Biochemist: A tryptophan sits in a loop at this site on the FaeA-like protein from Enterobacterales, and our binder is a nanobody.
The target sequence is MAELKVTRRESLRLQHALLIALQQLAPSVTNNRLPPQTSWPSTRQLAMALDIGIYRARYLLLDMVRKNHVVVSNSAVNNSLRWFPIEKTIPSPADNSLPDKVINK
The starting nanobody is EVQLVESGGGLVQPGGSLRLSCAASGSTSGINFMAWYRQAPGKGRELVAGIYSSGLTLYADSVKGRFTISRDNAKNTLYLQMNSLRPEDTAVYYCAFSRTNSAQATSADYWGQGTLVTVSS

Co-folded model of the target and the binder:
Amino acid sequence: MAELKVTRRESLRLQHALLIALQQLAPSVTNNRLPPQTSWPSTRQLAMALDIGIYRARYLLLDMVRKNHVVVSNSAVNNSLRWFPIEKTIPSPADNSLPDKVINK
Amino acid sequence: EVQLVESGGGLVQPGGSLRLSCAASGSTSGINFMAWYRQAPGKGRELVAGIYSSGLTLYADSVKGRFTISRDNAKNTLYLQMNSLRPEDTAVYYCAFSRTNSAQATSADYWGQGTLVTVSS
Repeated sequence: MAELKVTRRESLRLQHALLIALQQLAPSVTNNRLPPQTSWPSTRQLAMALDIGIYRARYLLLDMVRKNHVVVSNSAVNNSLRWFPIEKTIPSPADNSLPDKVINK
Repeated sequence: EVQLVESGGGLVQPGGSLRLSCAASGSTSGINFMAWYRQAPGKGRELVAGIYSSGLTLYADSVKGRFTISRDNAKNTLYLQMNSLRPEDTAVYYCAFSRTNSAQATSADYWGQGTLVTVSS
């Protein structure tokens, strides 16, 4: 029970850090138009910023896409998904306090 | 369940304009990305323009400055205003809605039937 809550809290902490890194790395929005997708931060840039593995960063970012905190490119750029933040702050983790036994899925 | 019906395609001369409409029926609750894709003969389906539920818009470089995506929430309708049309814009245009913030066509949850746009002199 305590280990599952710590793991979930760690994932939420990393997702918060990913959003901050995205906000620092991503170019500005002008007139509600997103900048070219080639200018969006890559998974590699974000993994390096947090000093975590690329696969872990990609997993967390895809979960953030499902939670509507991040948008992902349409992968037309041939080898790398790109990410862009849609919120300045992540909603409070308390709203998602119900634990899930397995977070890696 | 959402059904999408496109209209507004047709034959137009280069430099002309068309306005595509995508009428959505059913509940659009939980839709986070609404977009137009196009597919030319012998080519893959590509994003043309999209609008996120936040209001942020995304355009393909090839249509930037010529096409404008918009929506009318009261009518539950997505629009694509296409100006300064070129022969390379000839394609079947598809409306798609997604429950995620993904512009990947494989992530779209609902598709319309498509409407043909032909730009020819």

Structural biologist: That tryptophan is the target's W40. The nanobody's CDR2 lies against the target's loop residues N32 to L34, while CDR3 meets the strand at V71 and V72. Numbering is sequential along each chain, with no antibody scheme. All structures here are modeled, and the effects on binding are estimates untested by experiment. Each design mutates the baseline, the best nanobody so far.

Biochemist: Briefly: N101G with Q104F in CDR3, and predicted binding?

Structural biologist: They impair it. N101 hydrogen-bonds to the target's N68 and touches V71 and I86, while Q104 rests against the target's N74. The mutant has no reliable pose. Glycine gives up the side-chain contacts, but either mutation could be responsible.

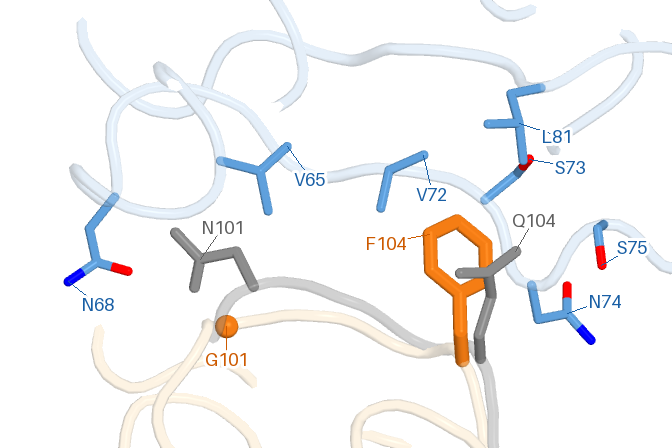
N101G and Q104F overlaid on the baseline pose near the target's N68, V72 and N74, with old side chains gray, new ones orange and target residues blue. Throughout, dashed lines are the polar contacts of just the one model drawn; the text counts only contacts that most of the models share.

Biochemist: Suppose someone swaps in Y52M in CDR2 and S102L in CDR3. Is that an upgrade?

Structural biologist: No, a predicted downgrade. Y52 lies against the target's L34 and V71, and S102 only grazes its V65 and V72. The mutant cannot be placed with confidence, and the two effects cannot be separated.

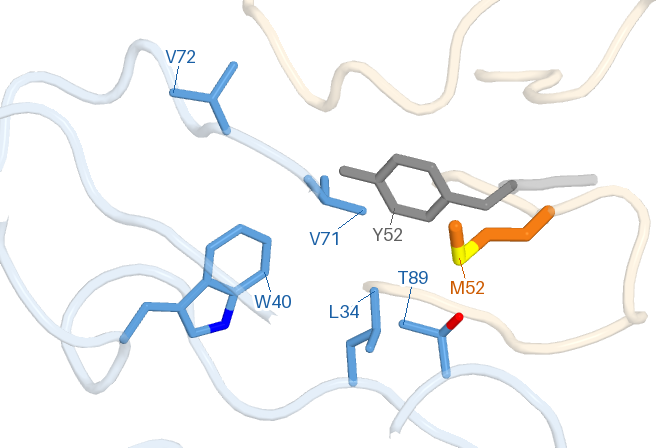
Y52M with the target's L34, W40 and V71.

Biochemist: Identify the impact of L56K, in CDR2.

Structural biologist: Predicted binding strength decreases. L56 nestles among the target's V29, N32 and L34, and with lysine the pose becomes uncertain. A charge probably suits that largely greasy patch poorly.

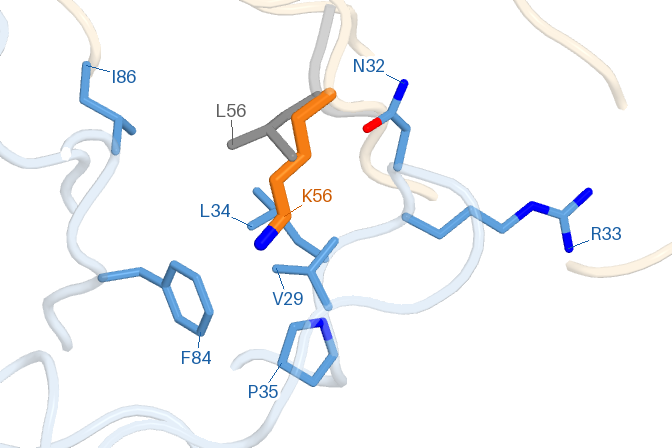
L56K overlaid on the baseline pose near the target's V29, N32 and L34.

Biochemist: What about Y52L and binding?

Structural biologist: It improves it greatly in the prediction, and becomes the baseline. Tyrosine touches the target's L34 and V71, whereas leucine touches V71 and I86. The binder's A103 also reaches the target's S73, though L56 loses the target's V29 and N101 loses some packing against N68. A compact hydrophobic side chain may seat better here than a ring.

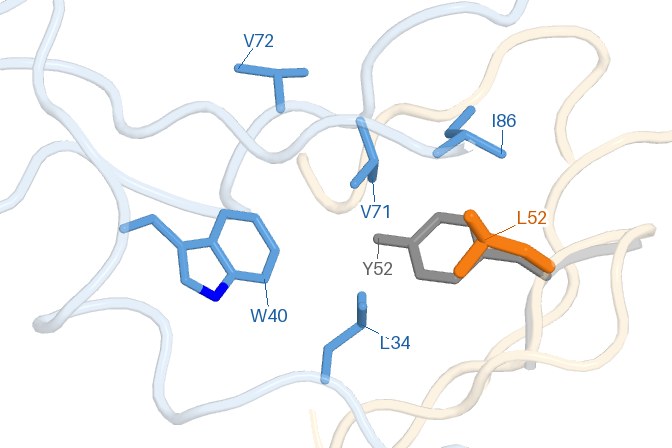
Y52L with the target's L34, V71 and I86.

Biochemist: Would L58N, also in CDR2, be an upgrade?

Structural biologist: No, a large predicted downgrade. L58 leans on the target's L34, and the asparagine version finds no dependable pose. An amide is similar in size, but presumably a poor substitute in a leucine-to-leucine contact.

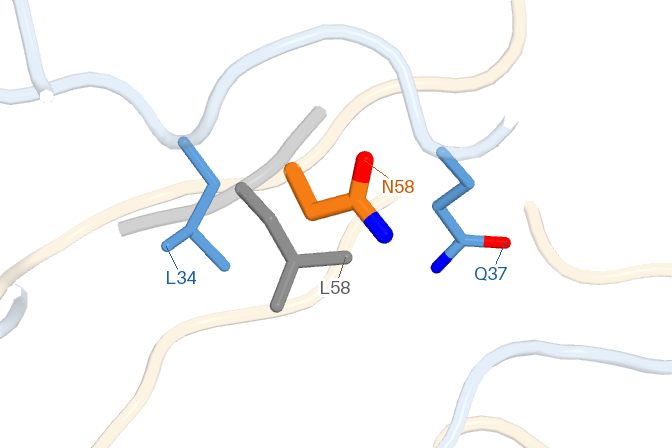
L58N with the target's L34 and Q37.

Biochemist: What is the impact of R99N with A103Q, both in CDR3?

Structural biologist: Predicted binding strength decreases sharply. R99 just brushes the target's N68, while A103 pairs its backbone with the target's V72 and touches S73 and N74. No convincing pose remains. Glutamine may be too polar there, but it is not tested alone.

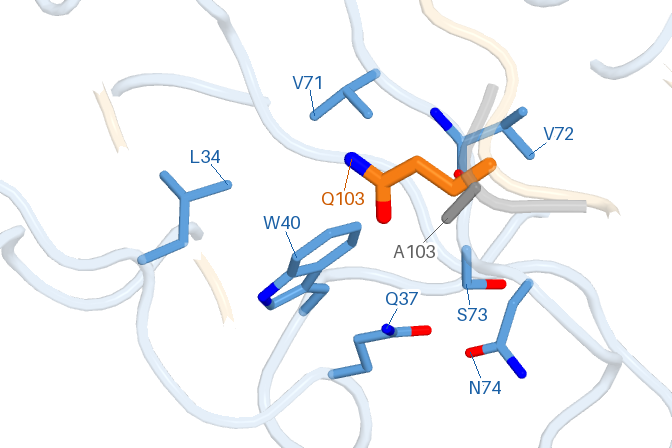
A103Q overlaid on the baseline pose near the target's W40, V72, S73 and N74.

Biochemist: Briefly: A103L with S107D in CDR3?

Structural biologist: They improve predicted binding, and both enter the baseline. Leucine keeps alanine's contacts and extends to the target's W40 and V71. The binder's L52 and L56 pick up the target's L34 and V29 respectively, while L52 loses I86 and the binder's N32 loses packing against N68. Position 107 makes no lasting contact either way. Added hydrophobic burial is a plausible explanation, though neither mutation is isolated.

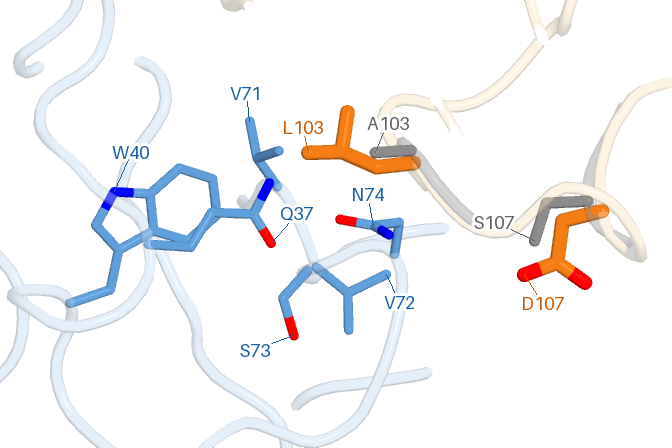
A103L and S107D, with the old binder overlaid on the new pose, near the target's W40, V71 and N74.

Biochemist: Suppose I51F goes into CDR2. An upgrade?

Structural biologist: No, a predicted downgrade. Neither side chain holds a steady contact with the target, so the contacts do not explain it.

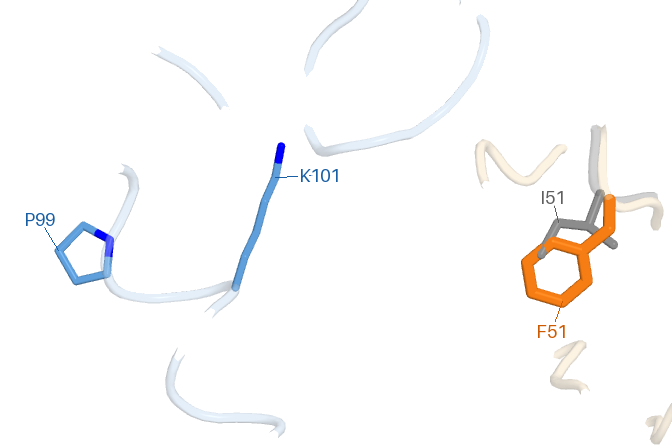
I51F with the target's P99 and K101.

Biochemist: Identify the impact of Q104M.

Structural biologist: Predicted binding strength is essentially unaffected, so glutamine stays. It hydrogen-bonds to the backbone of the target's S73 and touches N74. Methionine gives up that bond but adds the target's V72 and L81, perhaps an even trade.

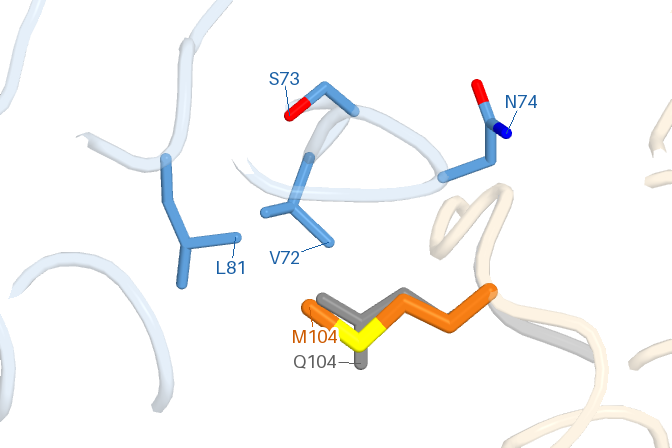
Q104M with the target's V72, S73, N74 and L81.

Biochemist: L52K and binding, in short?

Structural biologist: It impairs predicted binding severely. L52 now rests on the target's L34, and lysine leaves no trustworthy pose. Burying a charge among hydrophobic side chains is probably costly.

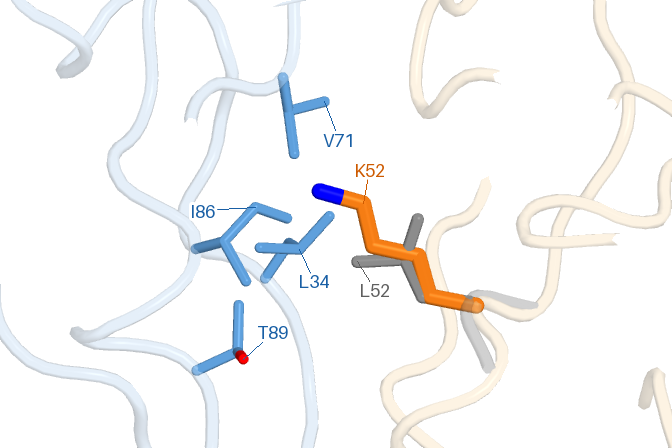
L52K overlaid on the baseline pose near the target's L34, V71 and I86.

Biochemist: Would L103Y with Q104H be an upgrade?

Structural biologist: No, a steep predicted downgrade. L103 fits against the target's W40 and V71 through N74, with Q104 bonding to the S73 backbone. With both rings present, the placement is uncertain. Crowding is possible, but neither ring can be singled out.

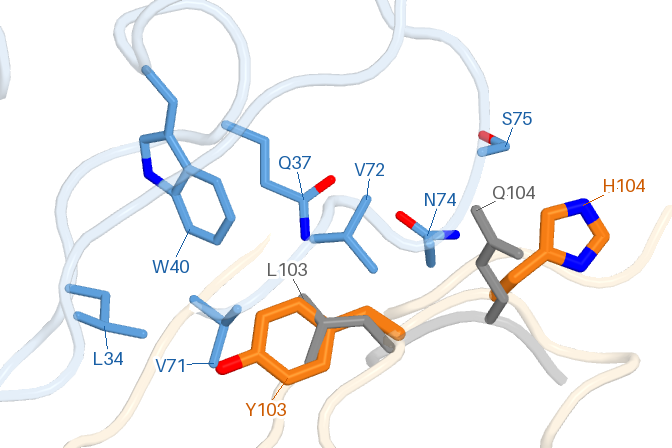
L103Y and Q104H with the target's W40, V71, V72 and N74.

Biochemist: What impact does N101F have?

Structural biologist: Predicted binding strength increases, and F101 joins the baseline. Asparagine's hydrogen bond to the target's N68 goes, but the ring lies against N68, V71 and I86, and the backbone pairing with V72 survives. Covering that hydrophobic surface seems worth more than the lost bond.

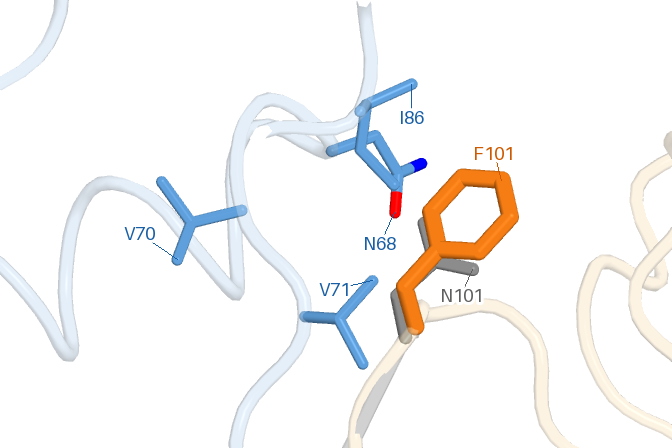
N101F with the target's N68, V71 and I86.

Biochemist: Briefly: T28I in CDR1 with T106S in CDR3?

Structural biologist: No real effect is predicted, and neither is kept. Neither position engages the target consistently, before or after.

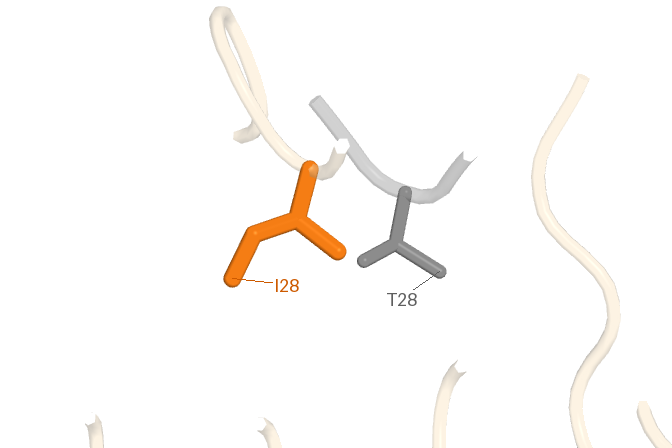
T28I, with no target residue close enough to draw.

Biochemist: Suppose T106S goes in alone. An upgrade?

Structural biologist: No, more of a wash in the prediction, so threonine stays. Neither residue makes steady contact, and the missing methyl group seems unimportant.

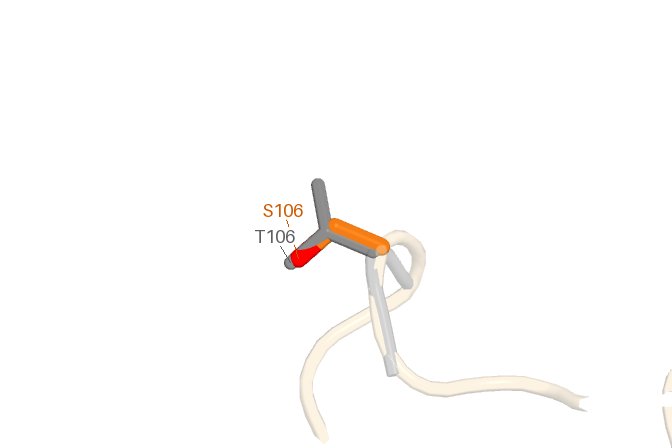
T106S, with no target residue close enough to draw.

Biochemist: Identify the impact of S102G.

Structural biologist: Predicted binding strength falls a long way. Both residues merely skim the target's V65 and V72, although the binder's Q104 loses its bond to the target's S73. Direct contacts explain little, but glycine may loosen the loop between F101 and L103, which both pair with the target's strand.

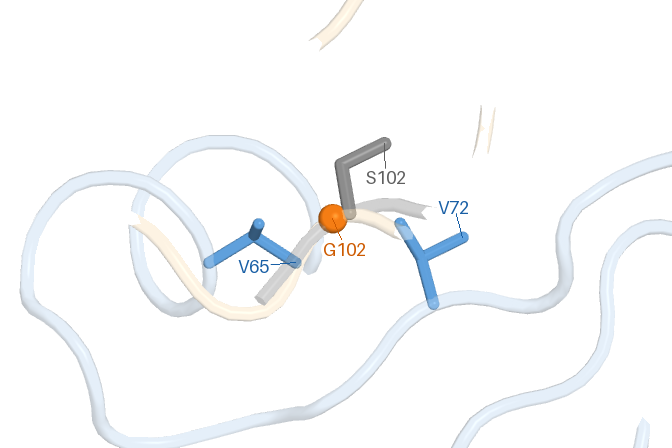
S102G with the target's V65 and V72.

Biochemist: And L52Y, restoring the original residue?

Structural biologist: It impairs predicted binding greatly. In this baseline, L52 sits against the target's L34 and T89, and tyrosine yields no reliable pose. Its ring may be too bulky for that space.

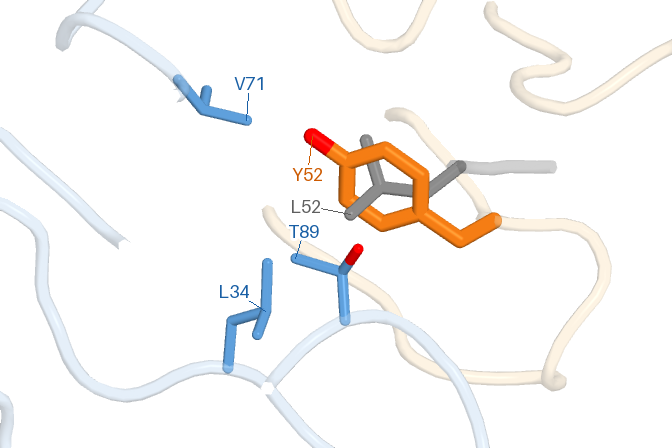
L52Y with the target's L34, V71 and T89.

Biochemist: Would L52W with Q104N be an upgrade?

Structural biologist: No, a major predicted downgrade, with no credible pose. Tryptophan puts a large ring beside the target's L34 and T89, and asparagine shortens the side chain that reaches S73. Crowding would fit the tyrosine result, but either mutation may contribute.

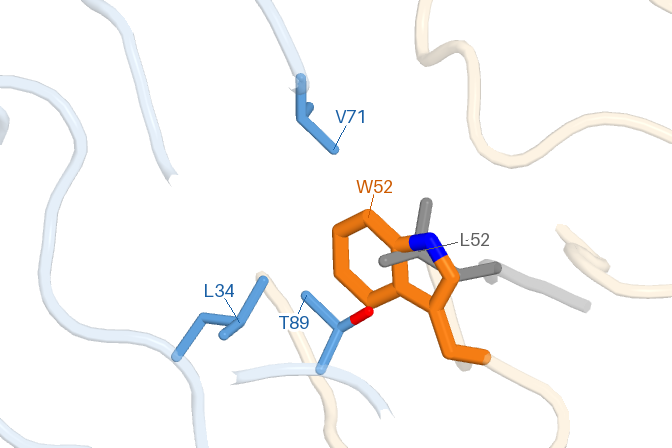
L52W with the target's L34, V71 and T89.

Biochemist: What is the impact of L52S?

Structural biologist: Predicted binding strength decreases greatly. Serine loses the target's L34 and T89, and CDR3 shifts. The binder's T100, F101 and L103 newly touch the target's V65, L34 and Q37 respectively, but F101 loses N68 and its V72 backbone pairing, and Q104 loses its S73 bond. Filling this space apparently helps hold CDR3 in register.

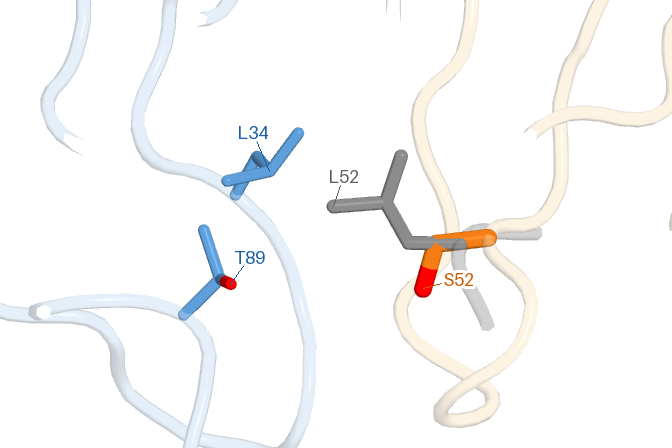
L52S with the target's L34 and T89.

Biochemist: Briefly: L103A with Q104R?

Structural biologist: They impair predicted binding heavily. Alanine keeps the backbone pairing but no longer reaches the target's W40 or V71. Arginine trades the target's S73 and N74 for V72 and L81. The binder's L58 gains the target's Q37 and W40, while L52 and S54 lose its T89. This fits a role for L103, though arginine may share the blame.

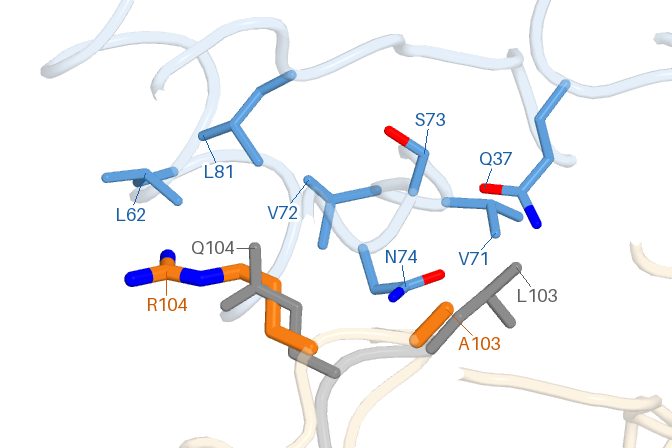
L103A and Q104R with the target's V71, V72, S73, N74 and L81.

Biochemist: Which design is best overall?

Structural biologist: The one carrying Y52L, N101F, A103L and S107D. It has a confidently modeled interface and is predicted to bind far better than the start.
Its sequence is EVQLVESGGGLVQPGGSLRLSCAASGSTSGINFMAWYRQAPGKGRELVAGILSSGLTLYADSVKGRFTISRDNAKNTLYLQMNSLRPEDTAVYYCAFSRTFSLQATDADYWGQGTLVTVSS

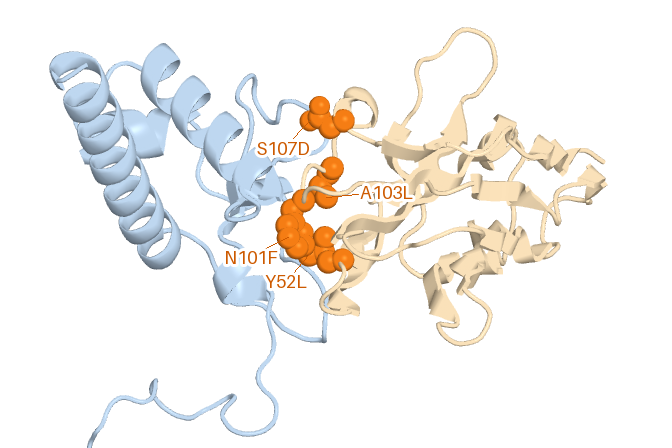
The final complex, with the target pale blue, the binder pale orange and side chains that differ from the start as orange spheres.

Biochemist: So what does this target want from a binder?

Structural biologist: The predictions favor hydrophobic side chains of fitting size around backbone hydrogen bonds. In CDR2, T57 pairs with the target's N32 and L34, while leucines at 52, 56 and 58 gather around L34. Position 52 looks especially selective, preferring leucine to tyrosine, lysine or serine.

In CDR3, positions 101 and 103 pair with the target's V72 backbone. Phenylalanine at 101 is favored for covering the target's V71 and I86, and leucine at 103 for reaching W40, although that evidence comes from paired mutations. Position 104 accepts glutamine or methionine, and D107 has no demonstrated role of its own.

The predictions argue against lysine at 56, asparagine at 58, phenylalanine at 51 and glycine at 102. Those last two positions make little or no steady contact with the target, yet still seem to matter.